Scientist: The target is the ParE toxin of the Maricaulis parDE type II toxin-antitoxin system: MFQLVLTRPALDDLDHIARYIYTETGSIAAAQGFLEKLLARSRSMAASPFELGRPREELGPGIRSSVVGNYLIMTRYQGDVLLVLRYVEGHRALAHLLDEPPDP

The starting antibody Fv, numbered sequentially along each chain, is: VH: EVQLLESGGGLVQPGGSLRLSCAASGFTFSDYTMSWVRQAPGKGLEWVSVISGSGGSTYYADSVKGRFTISRDNSKNTLYLQMNSLRAEDTAVYYCTTSYEESVVYHLQYWGQGTLVTVSS VL: DIVMTQSPLSLPVTPGEPASISCRSSQSFLSFISKFYLDWYLQKPGQSPQLLIYLAFLRESGVPDRFSGSGSGTDFTLKISRVEAEDVGVYYCMQNRQWPLTFGQGTKLEIK

Structure prediction before any mutation:
Amino acid sequence: MFQLVLTRPALDDLDHIARYIYTETGSIAAAQGFLEKLLARSRSMAASPFELGRPREELGPGIRSSVVGNYLIMTRYQGDVLLVLRYVEGHRALAHLLDEPPDP
Amino acid sequence: EVQLLESGGGLVQPGGSLRLSCAASGFTFSDYTMSWVRQAPGKGLEWVSVISGSGGSTYYADSVKGRFTISRDNSKNTLYLQMNSLRAEDTAVYYCTTSYEESVVYHLQYWGQGTLVTVSS
Amino acid sequence: DIVMTQSPLSLPVTPGEPASISCRSSQSFLSFISKFYLDWYLQKPGQSPQLLIYLAFLRESGVPDRFSGSGSGTDFTLKISRVEAEDVGVYYCMQNRQWPLTFGQGTKLEIK
């Protein structure tokens, strides 16, 4: 079991994702519902006794990615902590991550 | 396994001073923002002060600003609260508590057992 | 300062029955994510507070799934689907969107 920690860039990503969904659907409920889905998945990952997600060691030690819909949850396992580094749209994941270093 | 143990509470007269300590173990102390939260007898919870993991940033509730000083010694895994110019309304159990530094959502994950401060003539 | 208002302040419950606690914030937050910046804490008799729920609905590690949180913005609810004797204590909501951190007044849950 890991302590879930959401970094500032990850929280900003969630807000941008919600704003995008609201812009596309006109629905606050849809935007909020998807935020809840991403957060619940992140917490479920931390509750696992195992490290989850596809290894992304090319991006740094302990970095993994996990798919939720069209999005990736980018994480780093660090001791007893699961850090959520970013929430990114799947086809943009590598370019976006390479432009901004993950938090430690 | 995570442990926070407060000490330094006691009976003091109004206008007096006390220094509280919180000894921490079972986690990387410098990775955590530390707070003091107090609870007057029979009352609810009131946040008092916070200090960043490095000790470089502090913030205080208005009720204690100018009288209390939060500090930490990361080499000793210890949080401190220097309380000066104590008043009767400062009477409370004082808890130390933690939030992971890189989390900007300050949920107070670990709590000590508390130490009682009584300010009475 | 953001004022957090809880209701009820006292909640007697028969074991096995559900319970619901309300928390209202004096302000809503403008961003989508900051609308969830609310925690729930339980203080059992004679004990320190413990974190139950963070980000309005995420359960802390070790918290039973009979506890659930919901709401966003100004109105938040903690529900216990089936109250057990170990659930007695005082429940506090806390906002952590802005300084100072502020708690509700507490809801004392008791077995009747």

Colleague: Every structure and effect on binding here is computed, not measured.

Scientist: What do heavy-chain Y32K and E102I do with light-chain F36R and Y37S?

Colleague: They are predicted to weaken binding greatly. Originally, heavy-chain Y32 hydrogen-bonds to target Q3, and light-chain F36 rests against target Q32 and E36. Trading both rings for positive charges may be costly, but the mutant cannot be placed reliably.

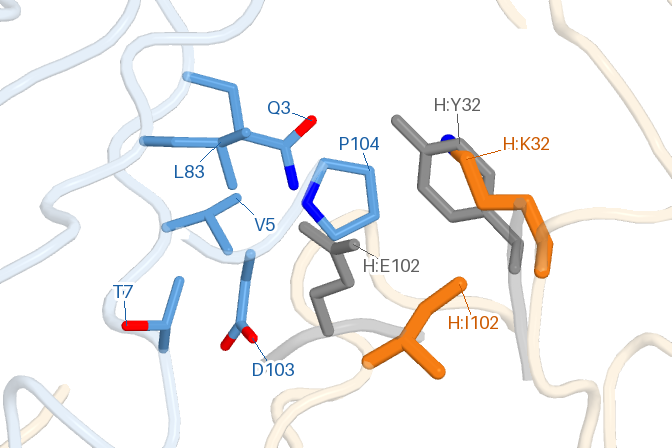
Heavy-chain E102I and Y32K, overlaid on the earlier pose near target Q3, V5 and L83, with old side chains gray, new ones orange and target residues blue. These views use one predicted model apiece and draw its polar contacts as dashes; only those that persist from model to model count as bonds in the text.

Scientist: And heavy-chain E102N with light-chain L55K?

Colleague: This pair falls far below the start in silico. Both original residues only graze the target, light-chain L55 at L6 and L39. Lysine may suit those greasy neighbours poorly, though no dependable pose confirms it.

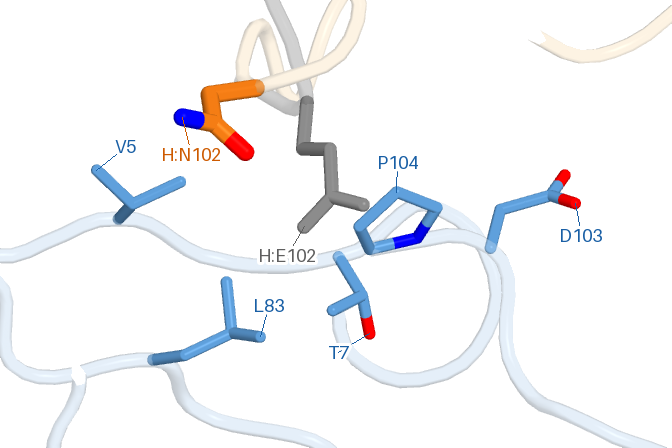
Heavy-chain E102N near target V5, T7 and L83.

Scientist: What about heavy-chain S52D and V104I?

Colleague: Predicted binding weakens. Heavy-chain S52 has no stable contact, while V104 leans on target R8. Isoleucine might crowd that spot, but the new geometry is uncertain.

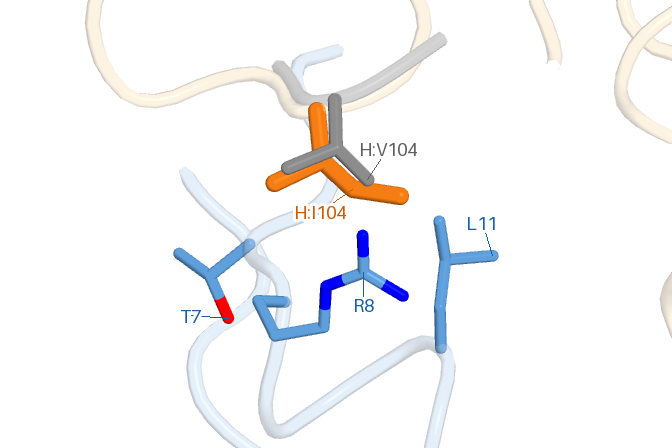
Heavy-chain V104I near target T7, R8 and L11.

Scientist: Heavy-chain S103G with light-chain Y37F, F57Y and R59T?

Colleague: The mutant underperforms in silico. Beforehand, light-chain F57 lies against target E36 and L39, and R59 makes a backbone hydrogen bond to target R43. The other two make marginal contact. Without a trustworthy pose, the loss is unexplained.

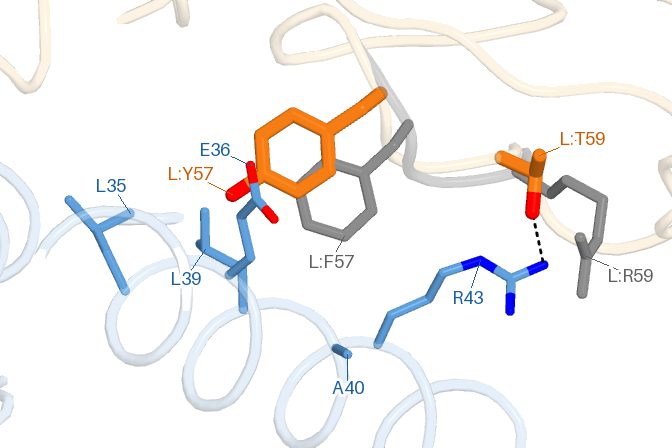
Light-chain F57Y and R59T near target E36, L39 and R43.

Scientist: How do light-chain S31A, I33R, F57L and R59V fare?

Colleague: The modelled interface deteriorates sharply. Light-chain I33 originally sits against target L14 and D15. Arginine could pair with aspartate in principle, but may be too long and polar here. The mutant's contacts remain unresolved.

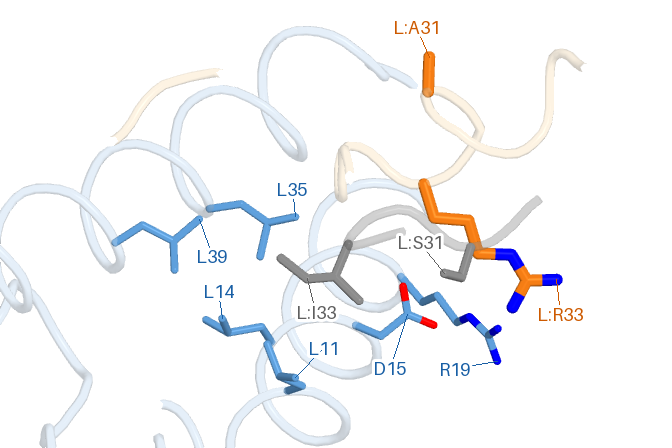
Light-chain I33R and S31A, overlaid on the earlier pose near target L11, L14 and D15.

Scientist: Heavy-chain V104A with light-chain I33V?

Colleague: This is predicted to strengthen binding greatly, and becomes the running best. Where heavy-chain V104 leaned only on target R8, alanine nestles against T7, R8 and L11, with a backbone hydrogen bond to R8 and a backbone-to-backbone one to L6. Light-chain V33 adds target L11 but loses a backbone bond to D15. Elsewhere, light-chain K35 gains a salt bridge to target E36, and heavy-chain Y100 a hydrogen bond to target Q78. Smaller side chains plausibly allow closer seating, though neither substitution is isolated.

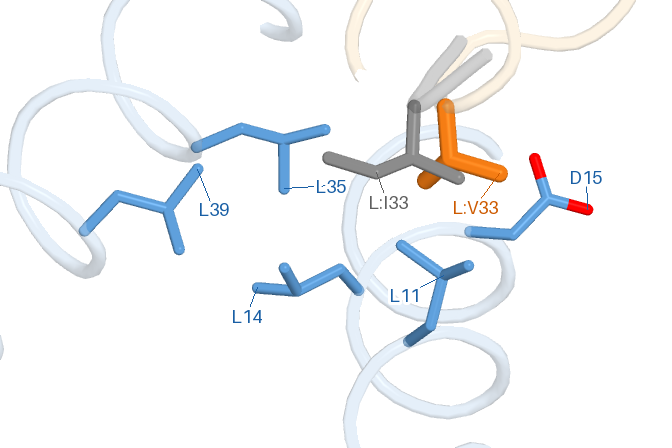
Light-chain I33V near target L11, L14 and D15.

Scientist: On that background, heavy-chain Y100L and light-chain K35H?

Colleague: Predicted binding drops steeply. Heavy-chain Y100 covers target V5 and V81 and bonds to Q78, whereas leucine only skims the strands. Light-chain H35 loses the salt bridge to target E36, as expected for a mostly neutral side chain. The pose also shifts, and either substitution could be responsible.

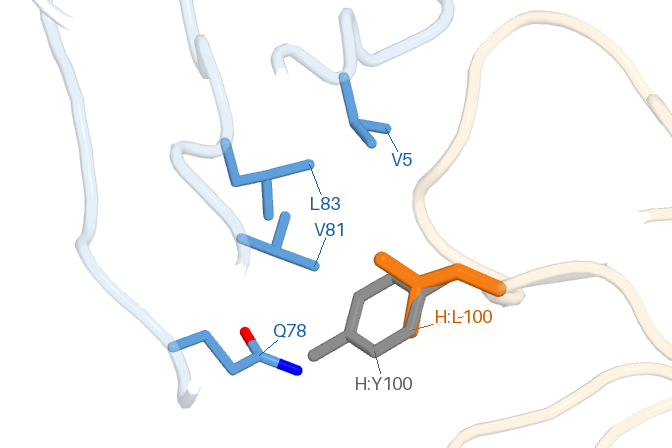
Heavy-chain Y100L near target V5, Q78, V81 and L83, with the old binder overlaid on the new pose.

Scientist: Heavy-chain Y32F with light-chain R59N?

Colleague: The modelled interface holds about level, and the running best stays. Phenylalanine lacks the hydroxyl and loses the hydrogen bond to target Q3, suggesting that bond is dispensable. Light-chain N59 keeps the bond to target R43, which runs through the backbone and needs no arginine on the antibody.

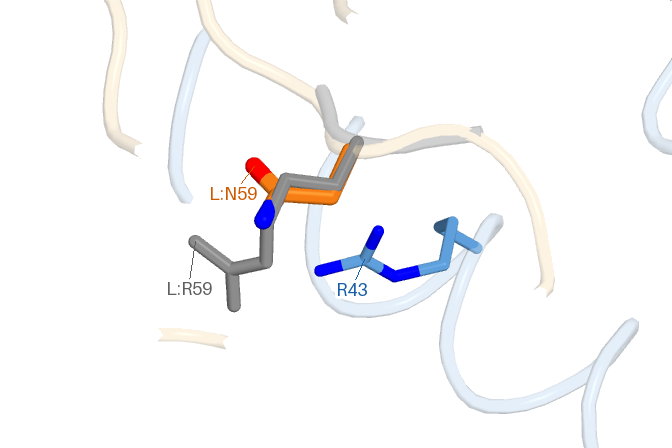
Light-chain R59N beside target R43.

Scientist: What happens with light-chain V33I and K35D?

Colleague: They are predicted to weaken binding. Isoleucine keeps valine's contacts and regains the backbone bond to target D15. Aspartate loses the salt bridge and brings a like charge toward target E36, making it the likelier cause.

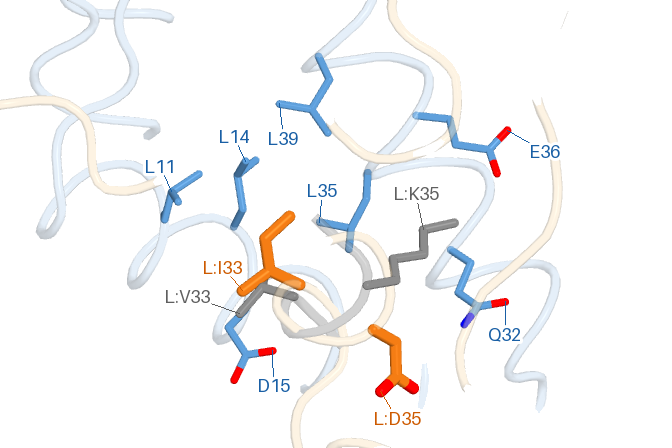
Light-chain V33I and K35D near target L11, L14, D15 and E36.

Scientist: And heavy-chain E102L with S103N?

Colleague: The modelled interface improves, and both are carried forward. In the previous running best, heavy-chain E102 bonds to target Q78 and touches L83; leucine keeps only the L83 contact, a natural hydrophobic match. Heavy-chain S103 hardly reaches the target, but the longer asparagine meets V5 and hydrogen-bonds to the L6 backbone. Both may help the loop fit these strands.

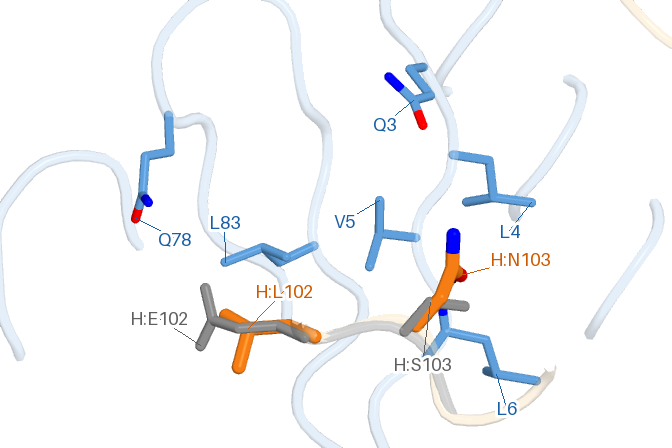
Heavy-chain E102L and S103N near target V5, L6, Q78 and L83.

Scientist: Light-chain S31I and F32Y?

Colleague: That mutant underperforms in silico. Light-chain F32 spans target A18, R19, Y22, I28 and A31, with a backbone bond to D15. Tyrosine retains only A18 and R19, and light-chain V33 loses target L11 and L14. Light-chain I31 gains contact with target I28 and a backbone bond to Q32, apparently too little compensation. A hydroxyl may fit this largely nonpolar patch poorly, or isoleucine may displace the loop.

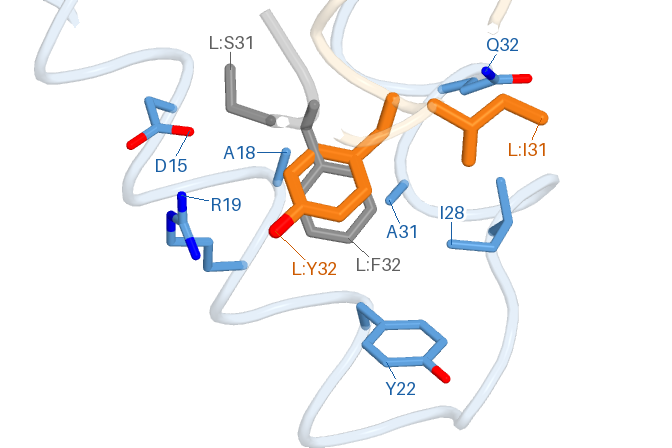
Light-chain F32Y and S31I near target A18, R19, Y22 and I28.

Scientist: What about light-chain S31L with Y37G?

Colleague: The modelled interface deteriorates severely. By now light-chain Y37 hydrogen-bonds to target R8 and rests on L11, and glycine does neither. Light-chain L31, like the serine, only brushes the target, while F32 loses its backbone bond to target D15. Removing the ring may leave the loop less supported.

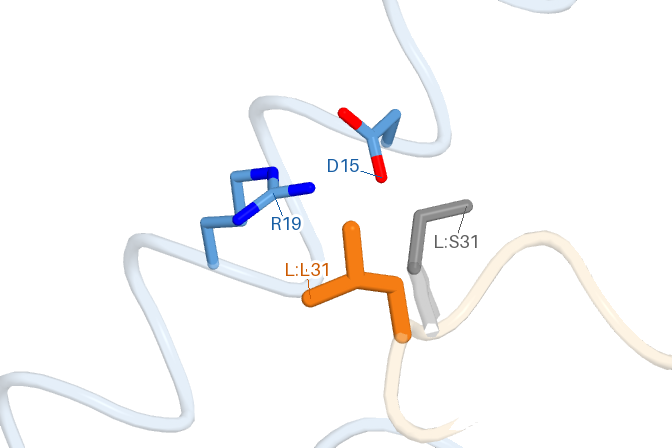
Light-chain S31L near target D15 and R19.

Scientist: Light-chain K35Q and R59Y?

Colleague: Binding is predicted to be much weaker. Neutral glutamine gives up the salt bridge to target E36 and the contact with Q32, and tyrosine loses the backbone bond to target R43. Heavy-chain Y32 and N103 lose hydrogen bonds too, suggesting a disturbance across the interface.

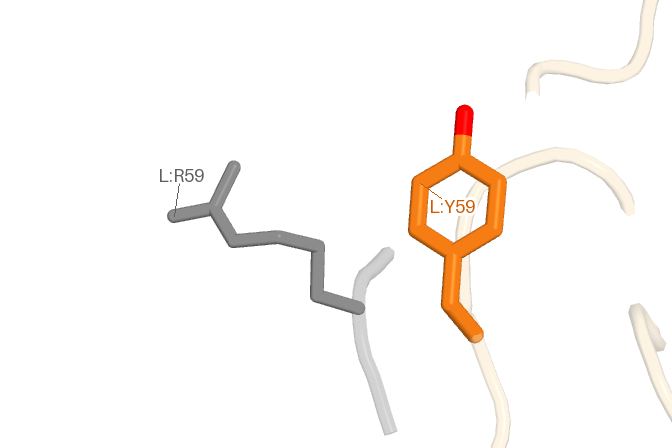
Light-chain R59Y, with no target residue close enough to draw.

Scientist: Heavy-chain N103V with light-chain V33H?

Colleague: It underperforms badly in silico. Valine's side chain cannot hydrogen-bond to the target L6 backbone as asparagine's can, and histidine brings a polar ring to a position facing target L11, L14 and D15. These are only possible reasons, since no reliable pose emerges.

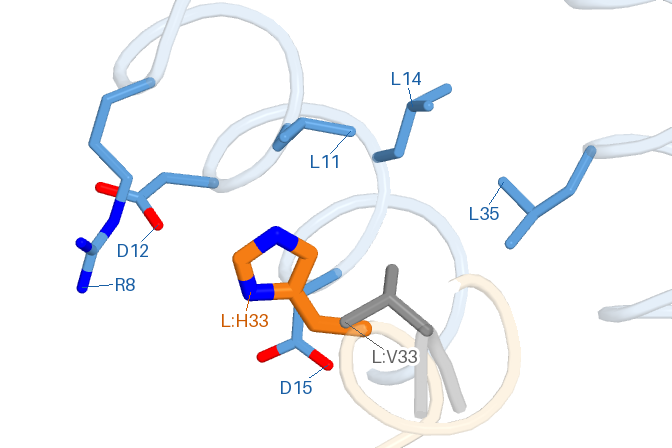
Light-chain V33H near target L11, L14 and D15.

Scientist: How about heavy-chain N103S and Q109H with light-chain V33I and Y37L?

Colleague: Predicted binding is essentially unchanged, so none is kept. Heavy-chain S103 loses the bond to target L6, while H109 preserves glutamine's bond to target Q3. Light-chain L37 loses target R8 and L11, and the light-chain K35 salt bridge goes. Gains may offset this: light-chain I33 adds a backbone bond to target D15, and heavy-chain V105 reaches target L11.

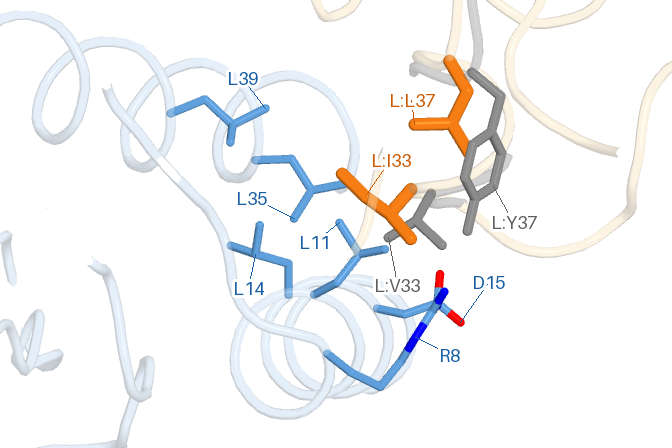
Light-chain V33I and Y37L near target R8, L11, L14 and D15.

Scientist: And heavy-chain Y100H with light-chain F32W, F36Y and R59P?

Colleague: This mutant outperforms the running best in silico and replaces it. The larger light-chain W32 keeps phenylalanine's contacts and adds target Q32. Light-chain Y36 stays against target L35 and E36, giving up L39 but hydrogen-bonding to E36, presumably through its hydroxyl. Light-chain P59 retains the backbone bond to target R43 and now also presses against it. Heavy-chain H100 keeps target V5 but loses Q78, V81 and L83. The contacts hint at a light-chain gain, but the four substitutions cannot be separated.

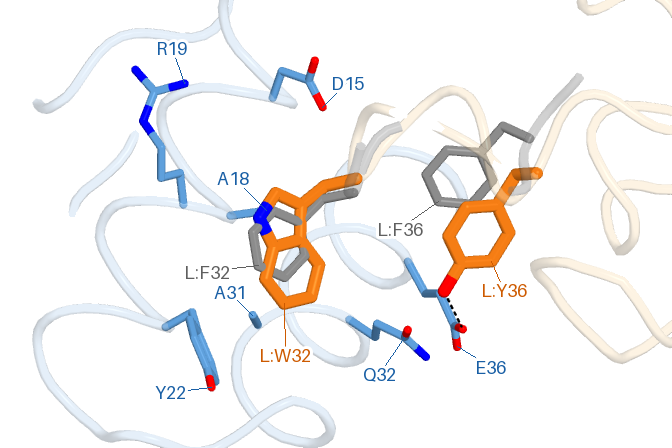
Light-chain F32W and F36Y near target A18, R19, Y22, Q32 and E36.

Scientist: Which design is best overall?

Colleague: That one, with far stronger predicted binding than the start. It carries heavy-chain Y100H, E102L, S103N and V104A, and light-chain F32W, I33V, F36Y and R59P: VH: EVQLLESGGGLVQPGGSLRLSCAASGFTFSDYTMSWVRQAPGKGLEWVSVISGSGGSTYYADSVKGRFTISRDNSKNTLYLQMNSLRAEDTAVYYCTTSHELNAVYHLQYWGQGTLVTVSS VL: DIVMTQSPLSLPVTPGEPASISCRSSQSFLSWVSKYYLDWYLQKPGQSPQLLIYLAFLPESGVPDRFSGSGSGTDFTLKISRVEAEDVGVYYCMQNRQWPLTFGQGTKLEIK

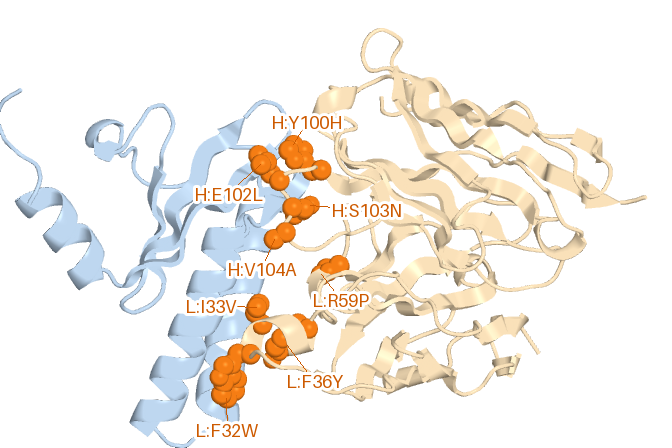
The final complex, target pale blue and binder pale orange, with side chains that differ from the start as orange spheres.

Scientist: So what does this target want from a binder?

Colleague: Substitutions always come in groups here, so individual preferences are inferred. Along the target's strands, the predictions favor a close-fitting heavy-chain loop: a small residue at 104 for backbone bonding to target L6, asparagine at 103 for that same backbone, leucine at 102 against target L83, and a ring at 100 over target V5. Heavy-chain 109 bonds to target Q3 as either glutamine or histidine.

On the helices, they favor a large aromatic at light-chain 32 across target A18, R19 and Y22, a compact aliphatic at light-chain 33 beside target L14, and tyrosine at light-chain 36 for target E36. Hydrophobic light-chain F57 and L58 cover target L39, while light-chain 59 holds target R43 through a backbone bond and accommodates proline.

Mutants replacing light-chain K35 all underperform in silico, although its salt bridge is not among the final design's main contacts. The predictions also discourage extra bulk at heavy-chain 104 and, in the light chain, large polar residues at 33, very small ones at 37 and lysine at 55.